A phenylalanine in a loop, with arginines and a lysine nearby, marks this site on UDP-N-acetylmuramoyl-L-alanyl-D-glutamate--2,6-diaminopimelate ligase from Eubacteriales, an enzyme of cell wall synthesis. The binder is a nanobody. All structures and effects here are computed, and none has been confirmed by experiment.

Target sequence: MELVPISKKFTILLDYAHNEVSTESLLTTLRAYKPHRLVVVFGCGGNRSKLRRYGMGEICAKMADFSILTEDNNRFEKVEDILADIRVGMNKGNPDAKFVEIPDRLDALHYAVDHAQEGDLIAVIGKGHETYRDREGVKTPFLERELLEEYAQQIGLE

Starting nanobody: QVKLEESGGGLVQAGRSLRLSCAASEHISSLDIMGWFRQAPGKERESVAVIDLIEGVTSYADSVKGRFTISRDNAKKTLYLQMNSLKPEDTAVYYCAATGLKPISPVSWGQGTQVTVSS

A model of the two together, with the target as the first chain:
Amino acid sequence: MELVPISKKFTILLDYAHNEVSTESLLTTLRAYKPHRLVVVFGCGGNRSKLRRYGMGEICAKMADFSILTEDNNRFEKVEDILADIRVGMNKGNPDAKFVEIPDRLDALHYAVDHAQEGDLIAVIGKGHETYRDREGVKTPFLERELLEEYAQQIGLE
Amino acid sequence: QVKLEESGGGLVQAGRSLRLSCAASEHISSLDIMGWFRQAPGKERESVAVIDLIEGVTSYADSVKGRFTISRDNAKKTLYLQMNSLKPEDTAVYYCAATGLKPISPVSWGQGTQVTVSS
């Protein structure tokens, strides 16, 4: 769990949680801080077991106030297919769950910052300290702490 | 960087079978993902079958499910594609691909092997 101190008005953090058990543990801990909203930004890897997709969707639907579904490491799978599986889990966990789907993870990070409300706690999960994004087997630089800090500076966030 | 060499392509009648092989220059247990891709003339390269070498999870394109089987032999450093019930639509150049575990890396591609399915 790594804080990214880009604002005085809301909290954003990075965590490696990428399965149902670790995500439940993290969200339980974060709920104890009694945030205005608990927001989760997450995806699931491609060419891996689909059971994780269903479980992640279910737990985030139950425990987050708002979810932003996005890519993680797609590998050779289409992000739309991965998001569809997560959506099945979201609907099972809470049919009234509030979420958006933003396939591009950089756009998802910007969305989370742009729509953050005072007192929000935003958990960006799955990648932790990973330094890359895998699309079609090609790993390219993607370091979420730096991307968030750069965006915050670009938009003059306090 | 791993080097990949495909073999086993050829001309075959619809309904028949072929087995493709992909020889790797290093132990495939040191790789993340391997897979078979194909490109028909005038079309983009598409995923056919992929195997996660860490946990053994396989994925298939809908058009080949139930007909094609991806498998591996770690001792021989070889990936296989068993192609049964071949159709003219399966005609393409078939490529083997692999990705390594390094954080910043390209995909390694073989040179391809032609599969032609006559009606």
């Amino acid at each position: 769990m790594e804080l990214v101190p880009i604002s005085k008005k809301f909290t954003i953090l990075l965590d490696y949680a990428h399965n149902e058990v670790s995500t439940e543990s993290l969200l339980t801990t974060l709920r104890a801080y009694k945030p205005h909203r608990l927001v989760v930004v997450f995806g699931c890897g491609g060419n891996r077991s689909k059971l994780r997709r269903y479980g992640m969707g279910e737990i985030c639907a139950k425990m987050a106030d708002f979810s932003i579904l996005t890519e993680d490491n797609n590998r050779f799978e289409k992000v739309e297919d991965i998001l569809a599986d997560i959506r099945v889990g979201m609907n099972k966990g809470n049919p009234d769950a509030k979420f958006v789907e933003i396939p591009d993870r950089l756009d998802a990070l910007h969305y989370a910052v742009d729509h953050a409300q005072e007192g929000d706690l935003i958990a960006v999960i799955g990648k932790g300290h990973e330094t890359y994004r895998d699309r079609e087997g090609v790993k390219t630089p993607f370091l979420e702490r730096e991307l968030l800090e750069e965006y915050a500076q670009q938009i003059g966030l306090e | 960087q791993v080097k990949l060499e495909e073999s086993g392509g050829g001309l075959v009648q619809a309904g028949r079978s072929l087995r493709l092989s992909c020889a790797a220059s290093e132990h495939i247990s040191s790789l993340d993902i391997m897979g078979w891709f194909r490109q028909a003339p005038g079309k983009e390269r598409e995923s056919v079958a992929v195997i996660d070498l860490i946990e053994g999870v396989t994925s298939y394109a809908d058009s080949v499910k139930g007909r094609f089987t991806i498998s591996r032999d770690n001792a021989k450093k070889t990936l296989y594609l068993q192609m049964n019930s071949l159709k003219p639509e399966d005609t393409a150049v078939y490529y083997c691909a692999a990705t390594g575990l390094k954080p910043i890396s390209p995909v390694s591609w073989g040179q391809g092997t032609q599969v032609t399915v006559s009606s």

Numbering is sequential along each chain, with no antibody scheme. The target presents Phe76, the loop residues Asn47, Arg48, Ser49 and Arg75, the helical Arg52, and a stretch of strands and loop from Tyr132 to Pro141. Every edit is in the nanobody, and each mutant is built on the running best and compared with it.

The first mutant carries T99S and G100Q in CDR3. Thr99 rests against the target's Phe76 and Gly137, and Gly100 forms a backbone hydrogen bond to Lys139. Predicted affinity increases, making this the running best. Ser99 stays against Gly137 and Gln100 preserves the bond, but no new contact explains the gain.

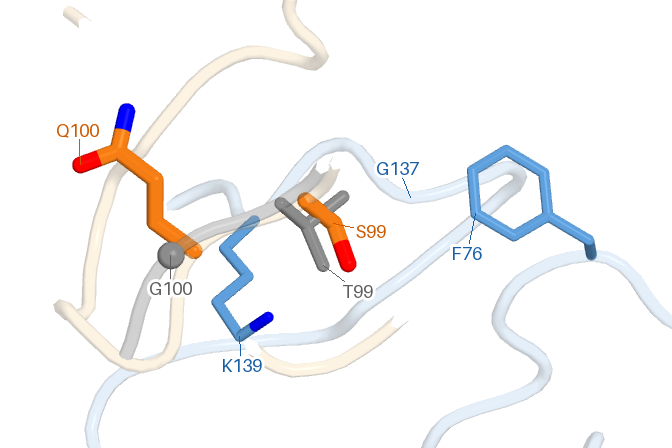
T99S and G100Q near Phe76, Gly137 and Lys139, with old side chains gray, new ones orange and target residues blue. In every panel, a dashed line is a polar contact in that particular model; a bond that most other predictions lack is treated as absent in the text.

D52G in CDR2 comes with P103V in CDR3. Asp52 forms a salt bridge with the target's Arg48, and Pro103 lies against Tyr132. The pair is predicted to be tolerated, leaving the running best unchanged. Both contacts go, while the binder's Glu55 gains a hydrogen bond to the Ser49 backbone and its Asp32 and Ile33 pack against Arg75 and Asn47, which may compensate.

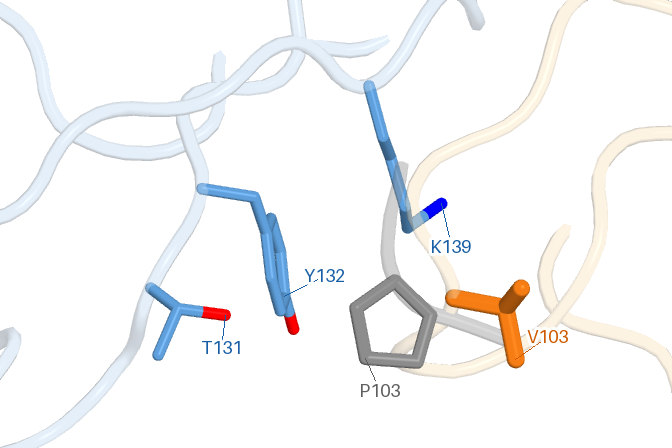
P103V beside the target's Thr131, Tyr132 and Lys139.

Next are D32W in CDR1 and V57S in CDR2. Asp32 forms salt bridges with the target's Arg48, Arg75 and Lys139, despite lying near Asp134, and Val57 leans on Arg48. The mutant ranks far lower, and its placement on the target is uncertain. Tryptophan cannot pair with positive charges as a carboxylate does, a plausible cause, although V57S may contribute.

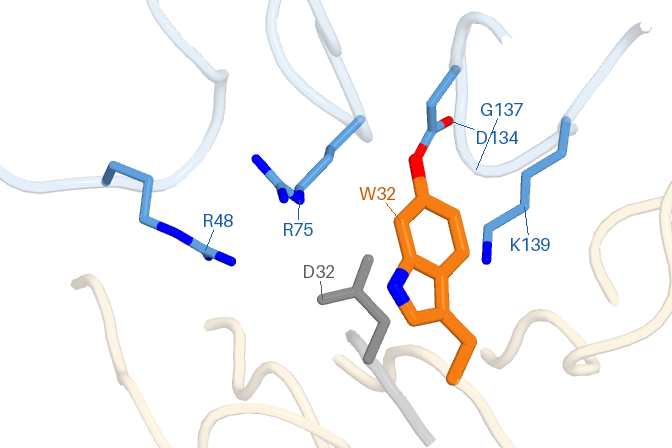
D32W among Arg48, Arg75, Asp134, Gly137 and Lys139.

I104V and S105R alter neighbours in CDR3. Ile104 covers the target's Thr140 and Pro141, while Ser105 bonds to Lys139 backbone to backbone. Predicted binding is much weaker. Val104 shifts onto Lys139, Arg105 loses the hydrogen bond, and the binder's Pro103 leaves Tyr132, suggesting that the loop no longer lines up with the target's strand.

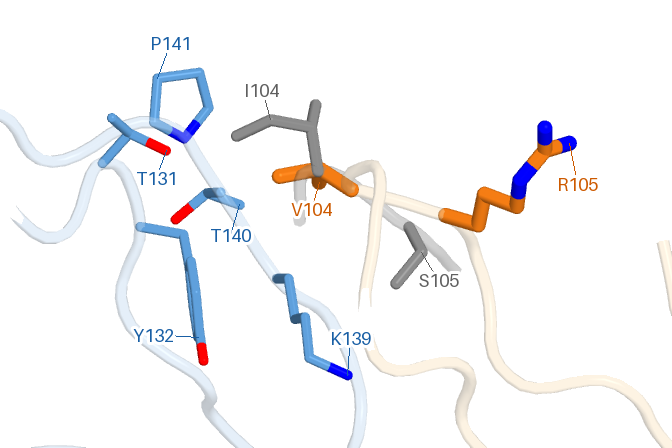
I104V and S105R by Tyr132, Lys139, Thr140 and Pro141.

Q100D and V107Y replace the glutamine whose backbone bonds to the target's Lys139 and a valine nestled against Phe76, Gly137 and Val138. Predicted affinity is about the same, and neither edit is kept. Tyr107 reaches Lys139 and hydrogen bonds to Asp134, but Asp100 loses its backbone bond and the binder's Asp32 loses its bridge to Lys139. Gains and losses seem to cancel.

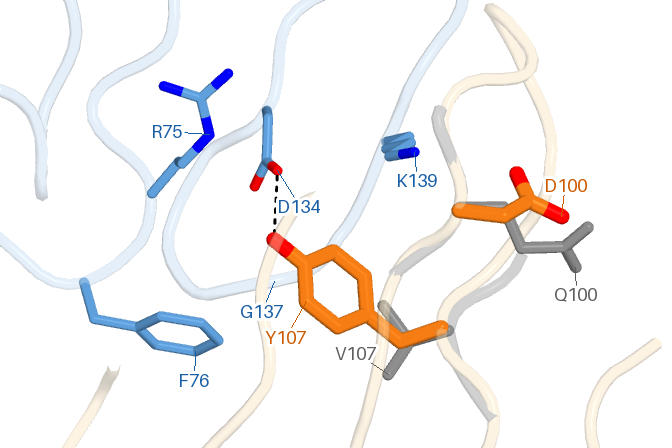
V107Y and Q100D near Phe76, Asp134 and Lys139, with the old binder laid onto the new pose.

D32W returns with D52Y, so the mutant exchanges both aspartates that pair with the target's Arg48 for aromatic rings. This is predicted to be severely damaging, and no reliable binding arrangement emerges. Since losing Asp52 is tolerated in the glycine mutant, the loss of Asp32 or the added bulk is the likelier cause.

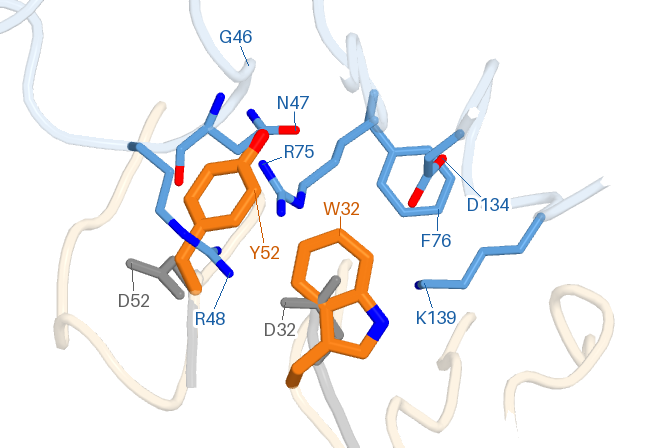
D32W and D52Y near Asn47, Arg48, Arg75 and Lys139, with the mutant laid onto the earlier design's pose.

I33F in CDR1 is combined with I104P. Ile33 sits against the target's Arg75 and Phe76, and Ile104 against Thr140 and Pro141. Predicted affinity decreases sharply, and the nanobody cannot be placed with confidence. Phenylalanine may crowd its neighbours, or proline may distort the backbone beside the binder's hydrogen-bonding Ser105.

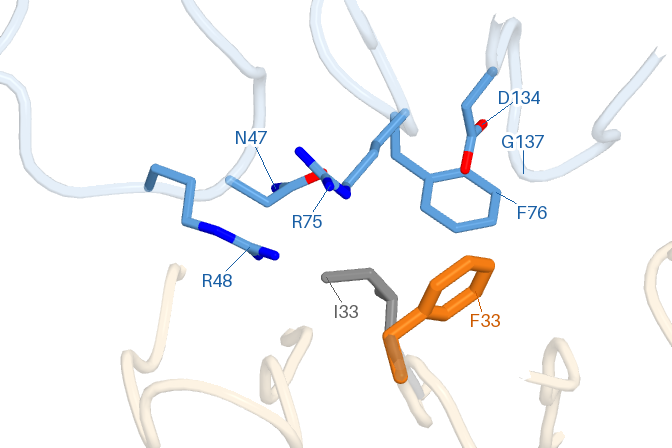
I33F near Asn47, Arg48, Arg75 and Phe76.

D52E and S105Y change the aspartate bridging to the target's Arg48 and the serine whose backbone pairs with Lys139. Predicted binding is far weaker, with the geometry left in doubt. Keeping the negative charge is not enough here: the longer glutamate may fit poorly, or tyrosine may push CDR3 off the strand.

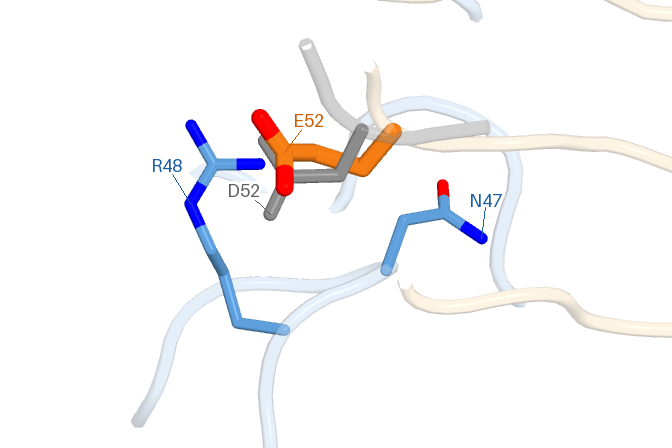
D52E beside Asn47 and Arg48.

I33A and D52G trim the isoleucine touching the target's Arg75 and Phe76 and the aspartate paired with Arg48. The combination is predicted to be advantageous and becomes the running best. Ala33 still meets Phe76, while Gly52 only grazes Asn47 and Arg48. As in the earlier D52G mutant, the binder's Asp32 packs against Arg75 and its Glu55 bonds to the Ser49 backbone. Smaller side chains may let these acidic neighbours settle against the target.

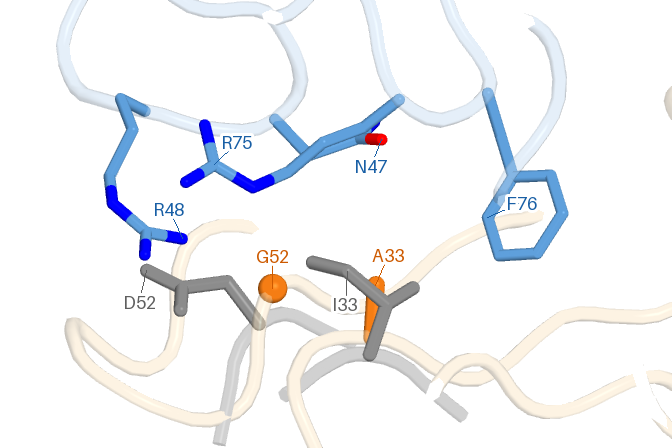
I33A and D52G facing Asn47, Arg48, Arg75 and Phe76.

V57I and K102R are conservative edits, at a valine resting on the target's Arg48 and a CDR3 lysine that just brushes Lys139. The mutant ranks about level and is not carried forward. Ile57 extends its packing to Ser49 and Arg102 remains peripheral, so the extra contact appears to be worth little.

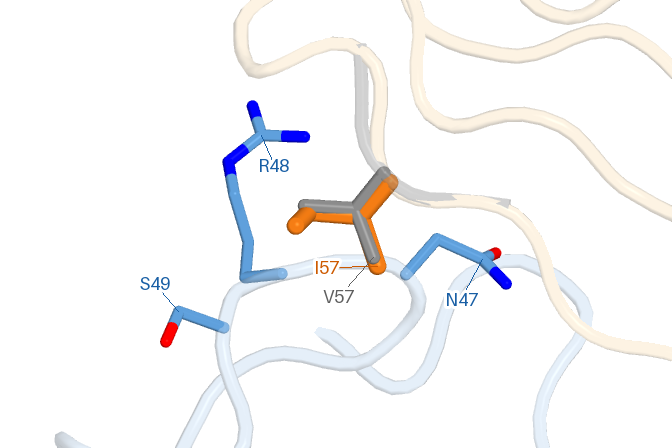
V57I next to Asn47, Arg48 and Ser49.

D32G is paired with E55L in CDR2. Asp32 engages the target's Arg48, Arg75 and Lys139, while Glu55 lies along Arg48, bonds to the Ser49 backbone and forms a salt bridge with Arg52. Predicted affinity is far lower, and the modelled complex is unreliable. Glycine adds no bulk, so lost charge pairing at either position is a more natural explanation than crowding.

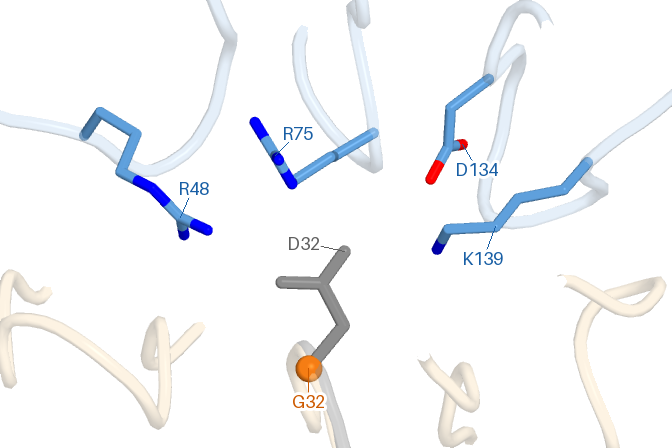
D32G near Arg48, Arg75, Asp134 and Lys139, with the mutant laid onto the earlier design's pose.

K102R and P103V now appear together. Lys102 skims the target's Lys139, and Pro103 packs against Tyr132. Predicted binding is stronger, and both edits join the running best. Arg102 and Val103 touch Tyr132 and Lys139 only lightly, so the contacts do not explain the improvement. Each edit has been neutral with another partner, and neither can take sole credit.

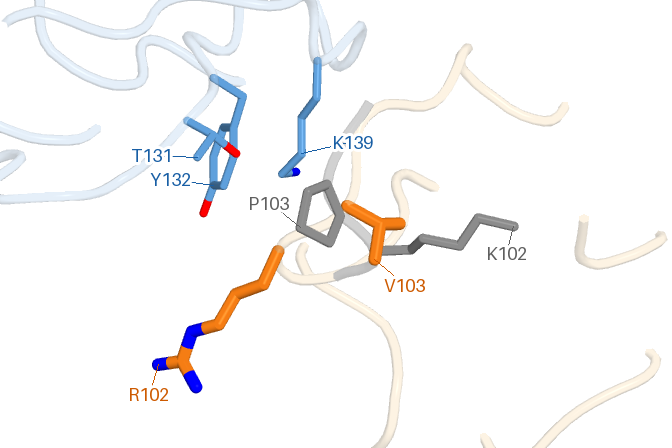
P103V and K102R near Thr131, Tyr132 and Lys139.

I54A and E55L both fall in CDR2, where Ile54 lies on the target's Arg48 and Glu55 contacts Arg48, Ser49 and Arg52. The mutant ranks much lower. Ala54 hardly reaches Arg48, and Leu55 finds no lasting partner. With the binder's Asp32 retained, this suggests that the packing and polar contacts of CDR2 matter in their own right.

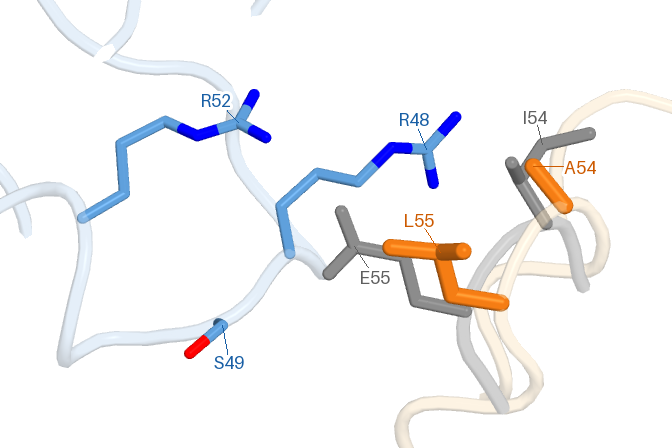
E55L and I54A beside Arg48, Ser49 and Arg52.

Q100D and R102Y change the residue bonded through its backbone to the target's Lys139 and the arginine at the fringe of Tyr132 and Lys139. Predicted affinity decreases. The backbone bond survives and Tyr102 stays marginal, leaving no clear structural cause. Q100D is tolerated alongside V107Y, which casts some suspicion on R102Y, but the background differs.

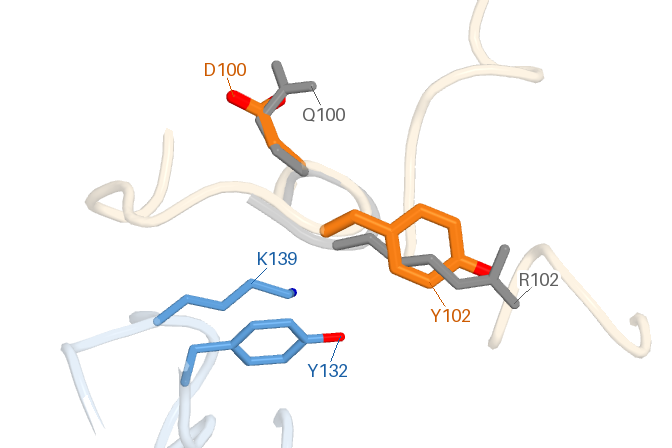
Q100D and R102Y near Tyr132 and Lys139.

D32Y and V57Y put tyrosines in place of the aspartate held by the target's Arg48, Arg75 and Lys139 and the valine against Arg48. The edits are predicted to be highly damaging, and the docking is uncertain. Every mutant lacking Asp32 fares this way, consistent with a need for its charge, though each has a second edit.

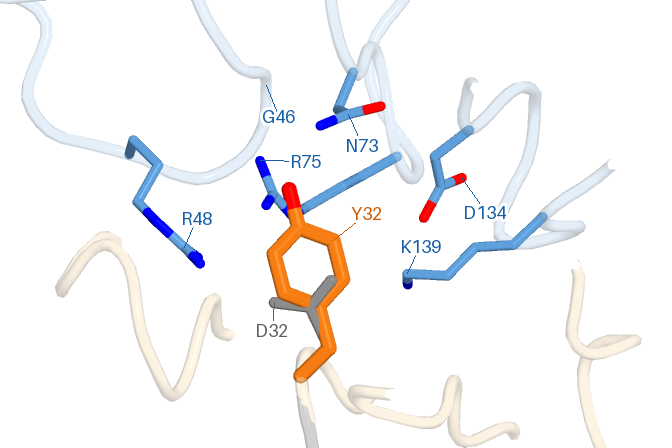
D32Y near Arg48, Arg75, Asp134 and Lys139, with the mutant laid onto the earlier design's pose.

S59D in CDR2 accompanies A98I in CDR3. Ser59 now only brushes the target's Asn47, and Ala98 has no persistent contact with the target. Predicted affinity falls steeply, with no dependable model of the complex. The old contacts offer little explanation, but a larger residue at the base of CDR3 might disturb the loop's shape.

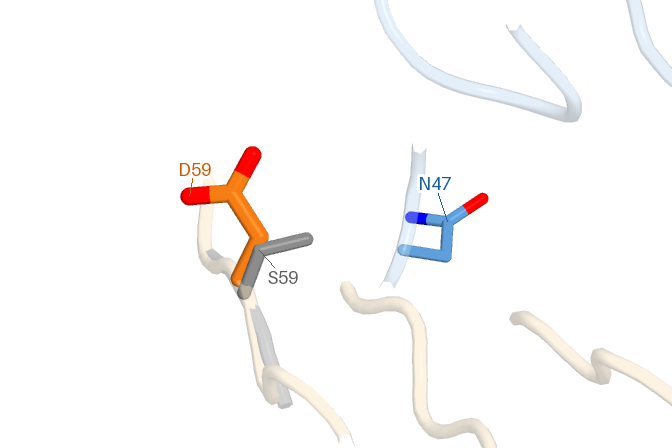
S59D beside Asn47, with the mutant laid onto the earlier design's pose.

I104Q and S105E bring polar side chains to where Ile104 covers the target's Thr140 and Pro141 and Ser105 pairs with the Lys139 backbone. Predicted binding is much weaker. The backbone bond passes to Gln104, Glu105 drifts toward Gly137 and Val138, and the binder's Val103 moves onto Thr140. The loop appears to slip by one residue along the strand, into a less favorable alignment.

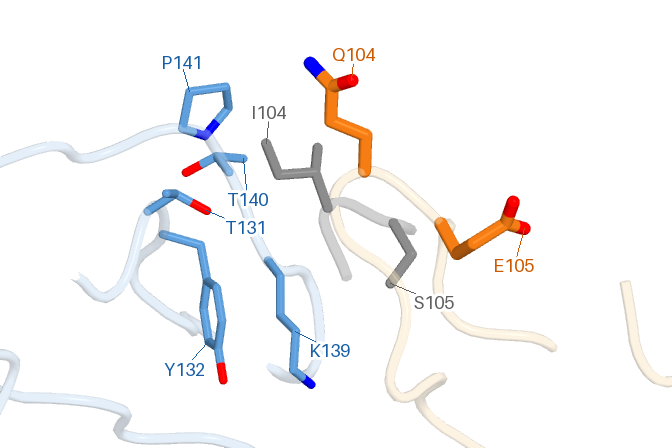
I104Q and S105E by Tyr132, Lys139, Thr140 and Pro141.

A98R and V103Q replace an alanine with no stable target contact and a valine in light contact with the target's Tyr132 and Lys139. This mutant ranks far lower and cannot be positioned reliably. As with A98I, extra bulk at position 98 may disrupt CDR3, though Gln103 could share the blame.

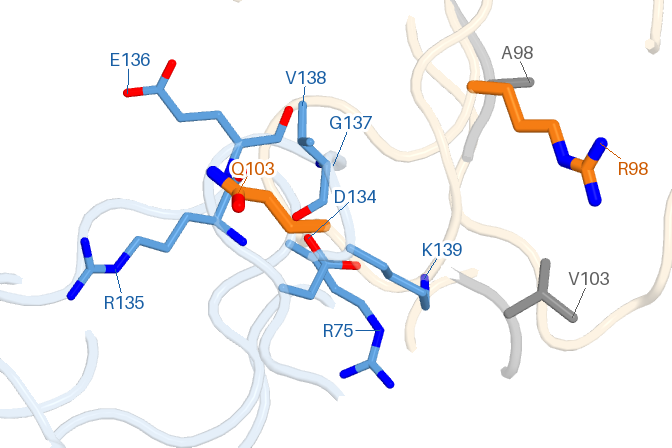
V103Q and A98R near Arg75 and the stretch from Asp134 to Lys139, with the mutant laid onto the earlier design's pose.

The overall best design carries I33A, D52G, T99S, G100Q, K102R and P103V. Its predicted affinity is far higher than that of the start, and its interface is modelled with confidence.

Final nanobody: QVKLEESGGGLVQAGRSLRLSCAASEHISSLDAMGWFRQAPGKERESVAVIGLIEGVTSYADSVKGRFTISRDNAKKTLYLQMNSLKPEDTAVYYCAASQLRVISPVSWGQGTQVTVSS

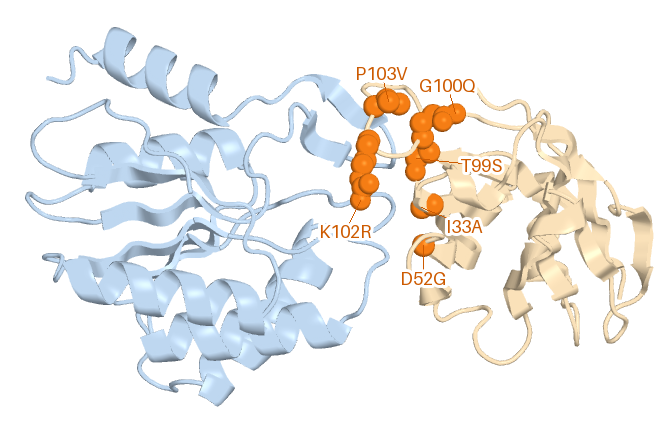
The whole final complex, with the target pale blue, the binder pale orange and the side chains that differ from the start as orange spheres.

Because edits come in pairs, the preferences at single positions are inferences. The predictions favor acidic side chains facing the target's positive charges: Asp32 among Arg48, Arg75 and Lys139, and Glu55 at Ser49 and Arg52. Aliphatic residues at binder positions 54 and 57 suit the flank of Arg48, while small ones, Ala33 and Gly52, are favored even at the cost of a salt bridge. The target's Phe76 is enclosed by the binder's Ala33, Phe37, Val50, Ser99 and Val107.

In CDR3, the predictions favor backbone hydrogen bonds from Gln100 and Ser105 to Lys139, with Ile104 over Thr140 and Pro141, and Arg102 together with Val103 at the edge. They argue against removing the charge at 32 or 55, enlarging 33, 52 or 98, and any change at 104 and 105 that shifts the loop along the target's strand.